# A nanobody against Gallaecimonas YfcL

The target is YfcL, a small protein from the bacterium Gallaecimonas. The site is a mostly helical surface with aromatic, aliphatic and acidic residues, and the binder is a 124-residue nanobody (VHH).

Target sequence: MAYQQFLDNIQTQLDDLVVTGSDDDLFASGYLQGHVSLSAGQYELEETEPQVAELKVRVKASLNKAIEAGELNPQDQALVVGLWERVSQ

Starting nanobody: QVQLQESGGGLVQAGGSLRLSCAASGRTFRTFAVGWFRQAPGKEREFVAAVQLVRGYTYYADSVKGRFTISRDNAKNTVFLQMNSLKPEDTAVYYCAGNNYFIDLTNPEGYDYWGKGTQVTVSS

The two are predicted to dock like this:
């Protein structure tokens, strides 16, 4: 219940940015939503009772790996990380 | 719904060029990236190139780097694949595909929308 509510809340916030946001918001929300969905999907295959705290660890690790691989320029990196910190509270 | 339609395929001699187009229609504002894939007879569908539609980040398979260029026309929701220095091994059906969110852009299972494909044939 708490786990799924957390995901639904993130999804709602990111969806609002896709419809009403700037190009920065559109890019950062789509990028972040993909990392969250991939991390949650893999985690849920491994765990029958998923927890918010572990999902946060997995999403942060997924983002850090992509950043270390040079996938984002510095401005886009800051937007994505900042958005994650905002929506994951 | 998003609908994708490829065009620009055909027959060309080795060393020649073709330009493929992938036109998107419908509710395209959610499309995050467009990828090109190809499938030769008896082979698995393989990644060719992708472009992120907001930022223009591009990605290429090693086999096409330096020969193919992916680009987009922001005004018309169209993605292009310029294919230069074509080789017989480039012969395949080429598909465009789109997704709603970031994924591993080289993995066909992560794409949400697929075109019907266009045949490219490179003769010796």

All structures are predicted, and each effect comes from comparing computed interfaces, with nothing measured. Numbering is sequential along each chain and follows no antibody scheme. Each candidate adds nanobody mutations to the working design, the best so far, and is compared with it.

## CDR2 and the target's F27

Candidate 1 is F29I+V54N+Y57W. In CDR1, F29 only grazes target V18 and L26. In CDR2, V54 rests against target D23, L26 and F27, while Y57 lies on target F27, L72 and D76 and hydrogen-bonds to D76 and the N73 backbone.

Predicted affinity is higher, and this becomes the working design. N54 hydrogen-bonds to target D23 while staying against L26 and F27. W57 covers target F27 and L72 without the tyrosine's hydrogen bonds, I29 makes no lasting contact, and binder F102 loses touch with target H35. An amide may suit the neighbouring aspartate better than valine does, but no single mutation can be credited.

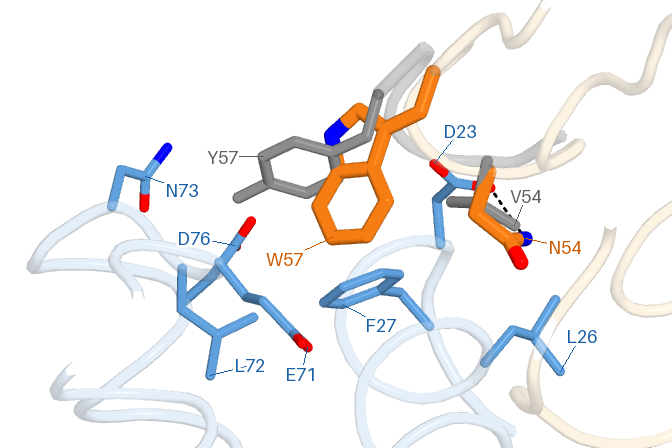
Y57W and V54N near target D23, F27, L72 and D76, with old side chains gray, new ones orange and target residues blue. Here and below, any dashes link polar atoms that lie close in one sampled model; the description keeps to bonds found in a majority of the models.

Candidate 2, W57N+Y101I, replaces the indole on target F27 and L72 and a CDR3 tyrosine on target Q33 and G34. It ranks far lower. No reliable binding pose emerges, perhaps because two broad rings are lost together.

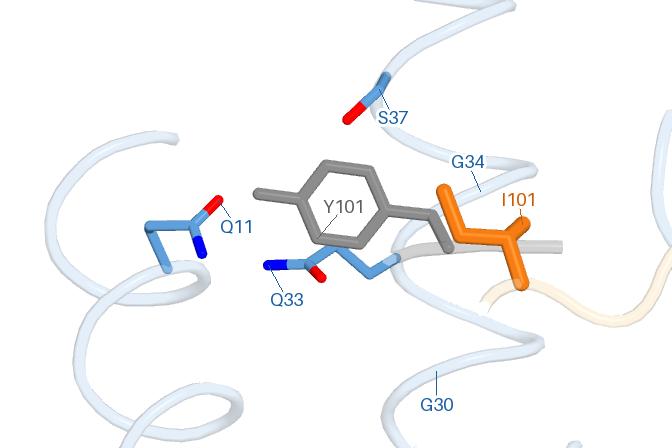
Y101I beside target G30, Q33 and G34.

## CDR1 and CDR3 around the target's G30

In candidate 3, N54W+Y101H+F102K, the first two mutations alter the hydrogen-bond partner of target D23 and the ring on target Q33 and G34. F102 leans on target Y31 and forms a backbone-to-backbone hydrogen bond with target G30. The combination is predicted to be very damaging. Its contacts are uncertain, though a charged lysine could be costly in a spot that holds a nonpolar ring.

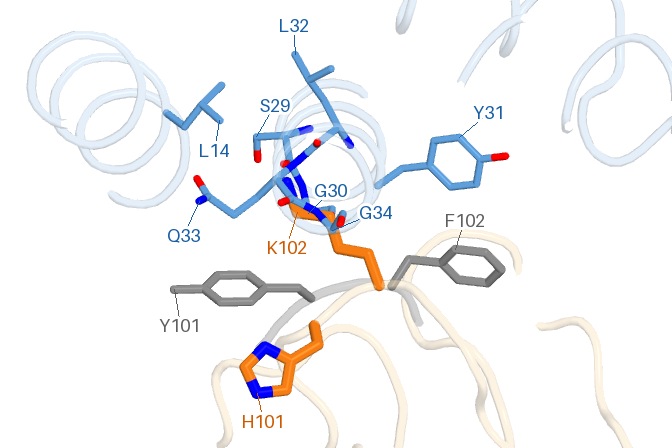
F102K and Y101H, overlaid on the working design's pose, near target G30, Y31 and Q33.

Candidate 4 carries R30L+Y101G+F102I. Binder R30 touches target V18, and the two CDR3 rings cover target Y31, Q33 and G34. Predicted affinity is much lower, and the nanobody cannot be placed with confidence. Target G30 and G34 have no side chains, so they probably leave a flat patch that rings cover better than these smaller residues.

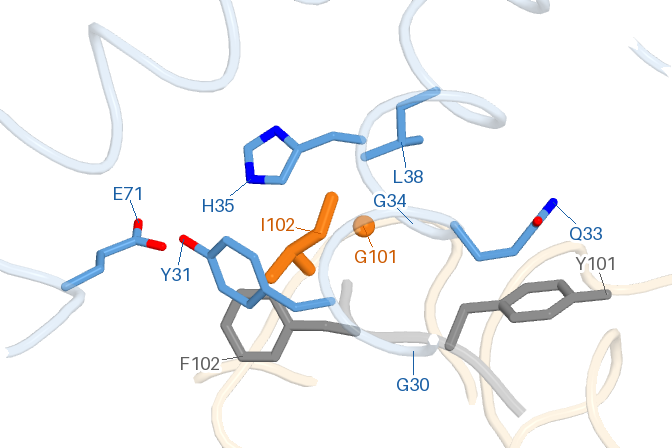
F102I and Y101G with target G30, Y31, Q33 and G34.

R30M+Q52W, candidate 5, changes the arginine on target V18 and a CDR2 glutamine on target F27. It ranks far below the working design and yields no trustworthy pose. Tryptophan may be too bulky at position 52, although the missing arginine could also matter.

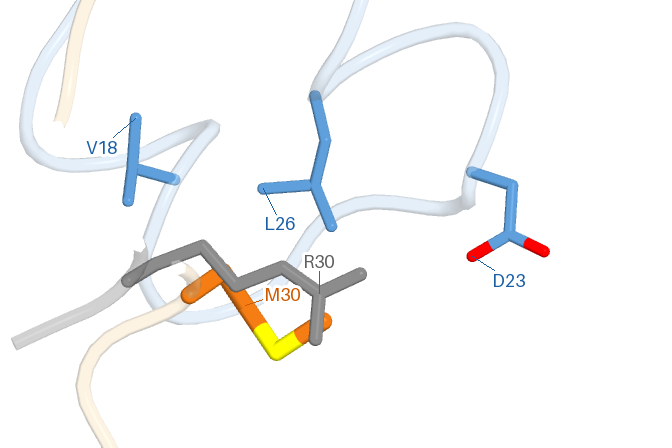
R30M near target V18, D23 and L26.

Candidate 6 is F32N+R55N. F32 sits against target F27, G30 and Y31, while R55 lies along target F27 and forms salt bridges with D23, D24 and D76. The pair is predicted to be severely damaging, with the binding geometry left unresolved. Short, neutral asparagine presumably replaces neither the ring's surface nor the arginine's reach and charge.

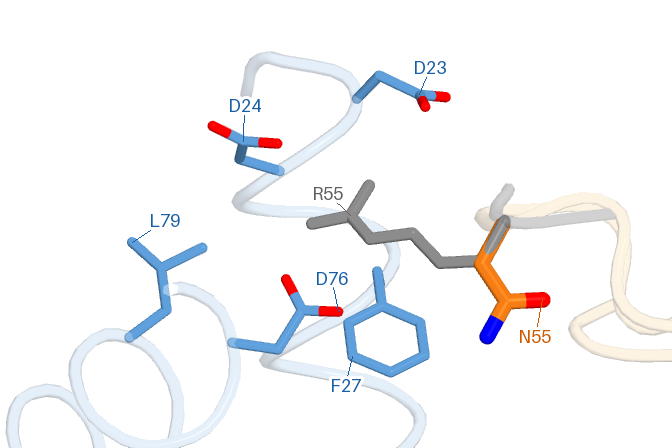
R55N, overlaid on the working design's pose, among target D23, D24, F27 and D76.

Candidate 7, R30E+F32W+N100G, alters the contact with target V18, the ring on target F27, G30 and Y31, and an asparagine that just brushes G30. It ranks much lower and has no dependable pose. Glutamate may be repelled by this acidic target, or tryptophan may overfill the space at position 32.

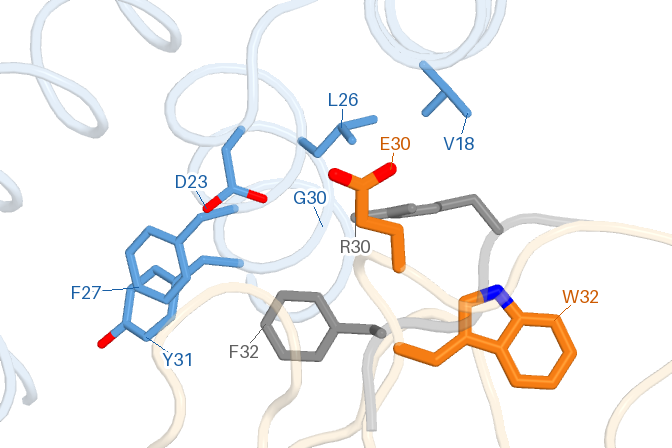
R30E and F32W, overlaid on the working design's pose, near target V18, F27 and Y31.

Candidate 8, N100S+Y101W, alters that same asparagine near target G30 and the tyrosine on target Q33 and G34. It is predicted to be advantageous, and both mutations join the working design.

W101 spreads across target G30 as well as Q33 and G34, while S100 has no persistent contact. Binder W57 now also reaches target Y31. The larger ring plausibly covers the glycine patch more fully, though serine could contribute by reshaping the loop.

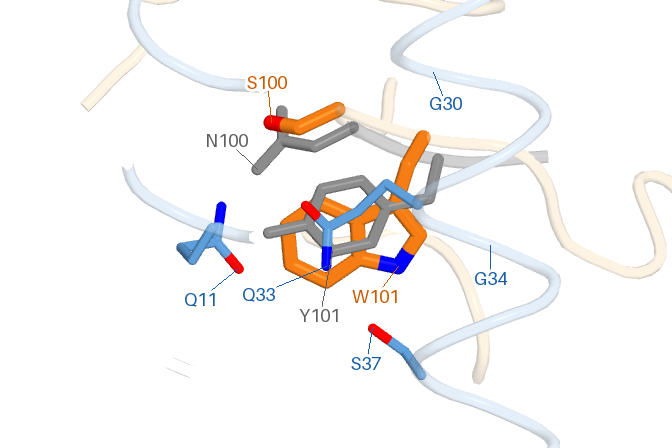
Y101W and N100S beside target G30, Q33 and G34.

Candidate 9 is R30S+W57K. In the working design, R30 rests on target V18 and hydrogen-bonds to S29 and the L26 backbone, and W57 covers target F27, Y31 and L72. Predicted affinity is far lower, and no pose is convincing. Serine is probably too short for arginine's hydrogen bonds, and lysine lacks the indole's flat face.

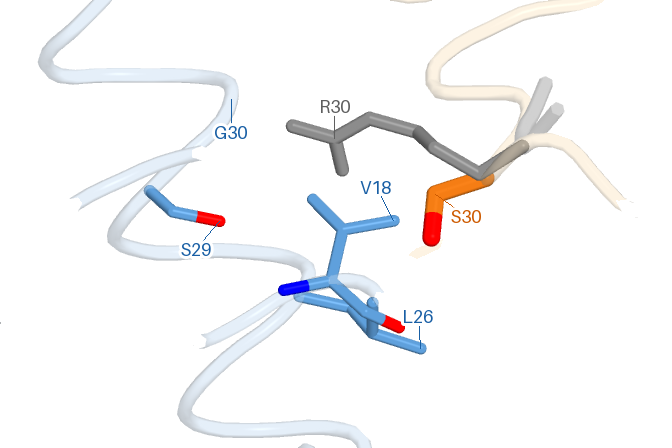
R30S, overlaid on the working design's pose, with target V18, L26 and S29.

With R30W+F32E, candidate 10 replaces the arginine at target V18, L26 and S29 and the ring on target F27, G30 and Y31. It ranks far lower. The new contacts cannot be read reliably, but burying a carboxylate between the target's aromatic rings is a likely penalty.

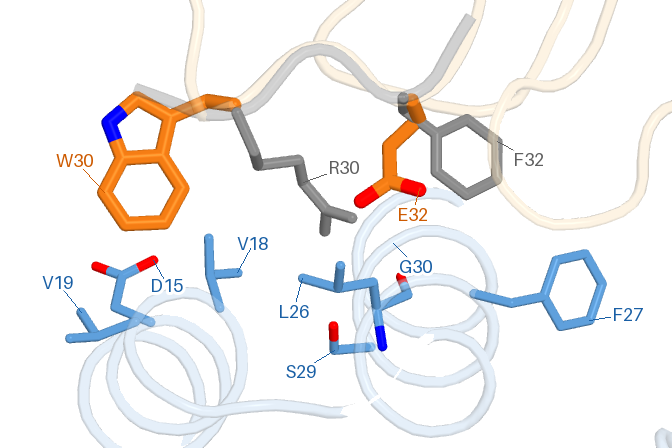
R30W and F32E, overlaid on the working design's pose, near target V18, L26, F27 and G30.

## The target's Y31 and acidic patch

Candidate 11, R55H+F102Q, exchanges the arginine paired with target D24 and D76 and the phenylalanine on target Y31. This is predicted to be highly damaging, and the nanobody's placement is uncertain. Histidine is short and mostly uncharged, so it probably serves the aspartates poorly, and glutamine offers Y31 no ring.

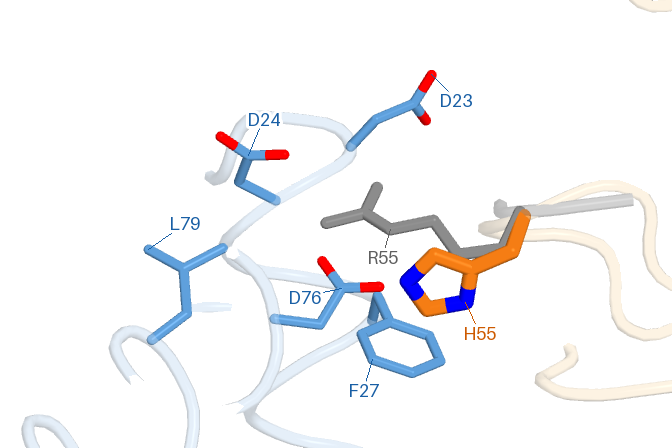
R55H, overlaid on the working design's pose, near target D24, F27 and D76.

F32R+F102P, candidate 12, replaces both phenylalanines that meet target G30 and Y31. Predicted affinity is much lower, with no credible pose. Arginine would put charge into a nonpolar contact, and proline, which restricts the backbone and lacks an amide hydrogen, could disrupt the bond to G30.

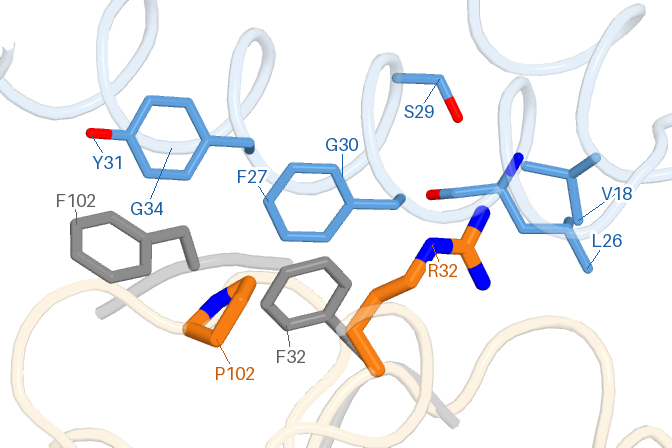
F32R and F102P, overlaid on the working design's pose, beside target F27, G30 and Y31.

Candidate 13 combines R30K+R55M+F102I, at the residues that hydrogen-bond to target L26 and S29, pair with target D24 and D76, and lean on target Y31, respectively. It ranks far lower and cannot be positioned reliably. The swaps look mild, which suggests that some of the lost arginine or ring chemistry is hard to imitate.

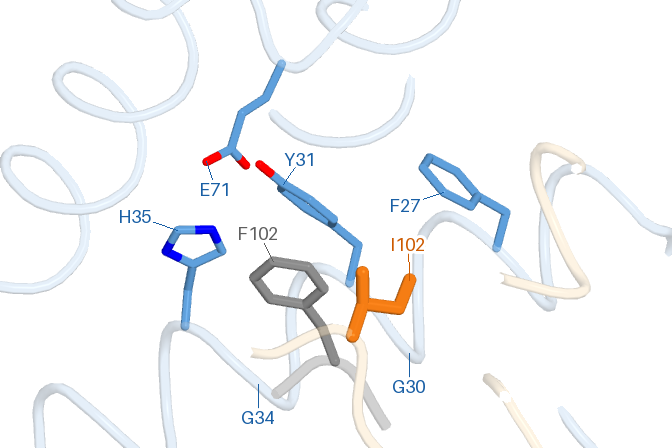
F102I, overlaid on the working design's pose, near target G30, Y31 and H35.

## The surface from the target's L26 to G34

Candidate 14 is R30W+W101H, changing the arginine at target V18, L26 and S29 and the indole over target G30, Q33 and G34. Predicted affinity is lower. W30 lies against target V18 and L26 without the hydrogen bonds, H101 touches the same residues as the indole, and binder R55 gains a salt bridge to target D23. The lost hydrogen bonds, the smaller ring at 101, or both may outweigh that gain.

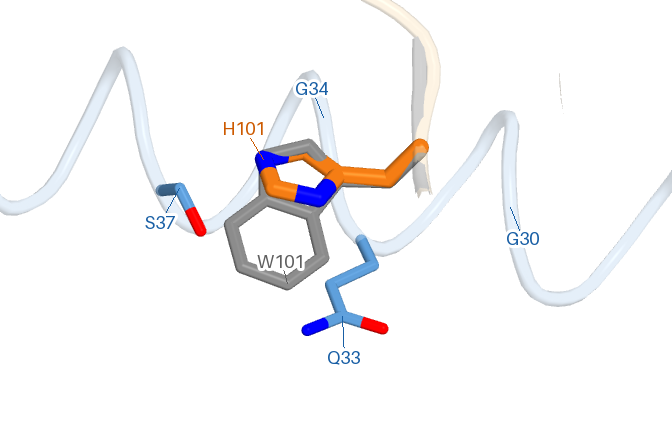
W101H over target G30, Q33 and G34.

Candidate 15, N54Y+F102W, replaces the asparagine bonded to target D23 and the ring on target Y31. It ranks lower. Y54 stays against target L26 and F27 but loses the D23 bond, W102 keeps the phenylalanine's contacts, and binder W57 slips off Y31. The missing hydrogen bond or crowding near Y31 could be responsible.

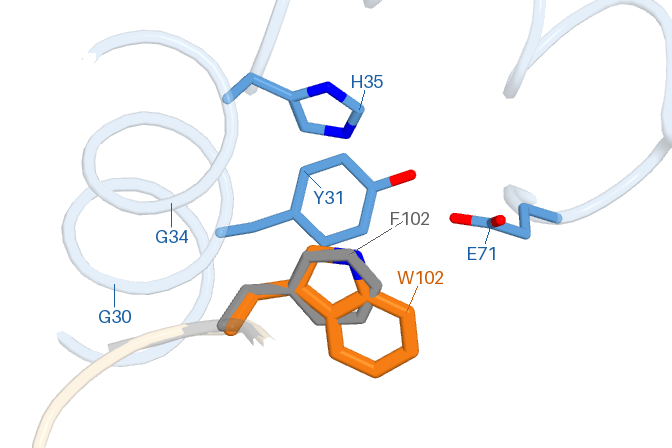
F102W beside target G30, Y31 and H35.

Candidate 16 carries R30F+Q52I+F102W, at the arginine on target V18, L26 and S29, the glutamine on target F27 and the ring on target Y31. The set is predicted to be strongly damaging.

F30 touches target V18 and L26 without hydrogen bonds, while I52 and W102 retain their predecessors' contacts. Binder N54 leaves target L26, and W57 again leaves target Y31, hinting that W102 displaces it. These contacts do not fully explain the size of the drop.

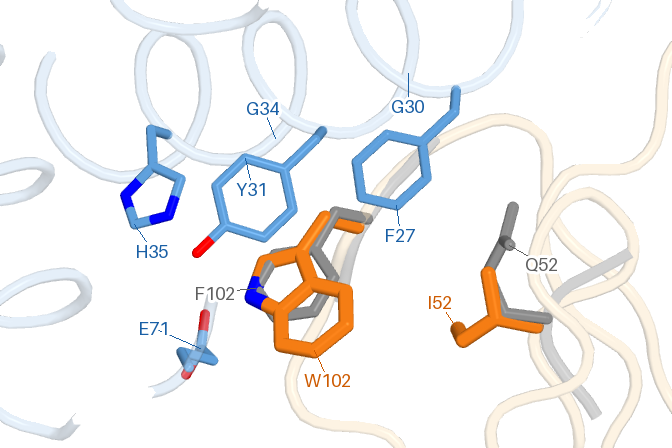
F102W and Q52I near target F27, G30 and Y31.

## The whole interface

The best design is candidate 8, which carries F29I+V54N+Y57W+N100S+Y101W relative to the start. It ranks higher than the starting nanobody, and its interface is predicted with moderate confidence.

Final nanobody: QVQLQESGGGLVQAGGSLRLSCAASGRTIRTFAVGWFRQAPGKEREFVAAVQLNRGWTYYADSVKGRFTISRDNAKNTVFLQMNSLKPEDTAVYYCAGNSWFIDLTNPEGYDYWGKGTQVTVSS

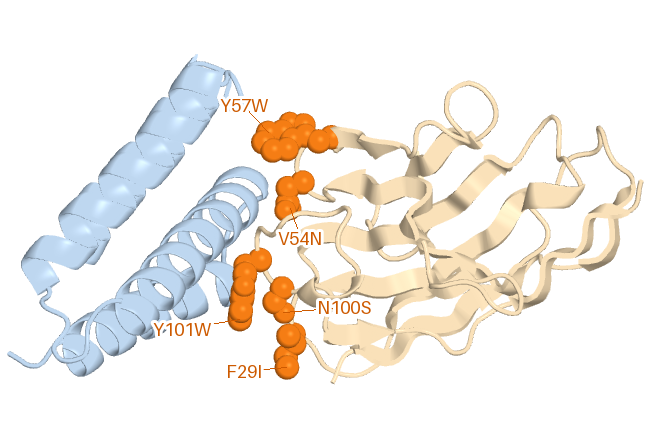
The final complex, with the target pale blue, the nanobody pale orange and side chains that differ from the start as orange spheres.

The predictions favor aromatic cover for target F27, Y31 and the patch around G30 and G34, supplied by binder F32, W57, W101 and F102, with Q52 also against F27. Polar partners surround this core. Binder R30 hydrogen-bonds to target L26 and S29, binder N54 and framework K76 engage target D23, and binder R55 pairs with target D24 and D76. The backbone of binder F102 bonds to that of target G30.

They disfavor small or charged replacements for the rings, loss of either arginine, and extra bulk at binder positions 32, 52, 54 and 102. Because every candidate combines mutations, each of these single-position preferences is an inference.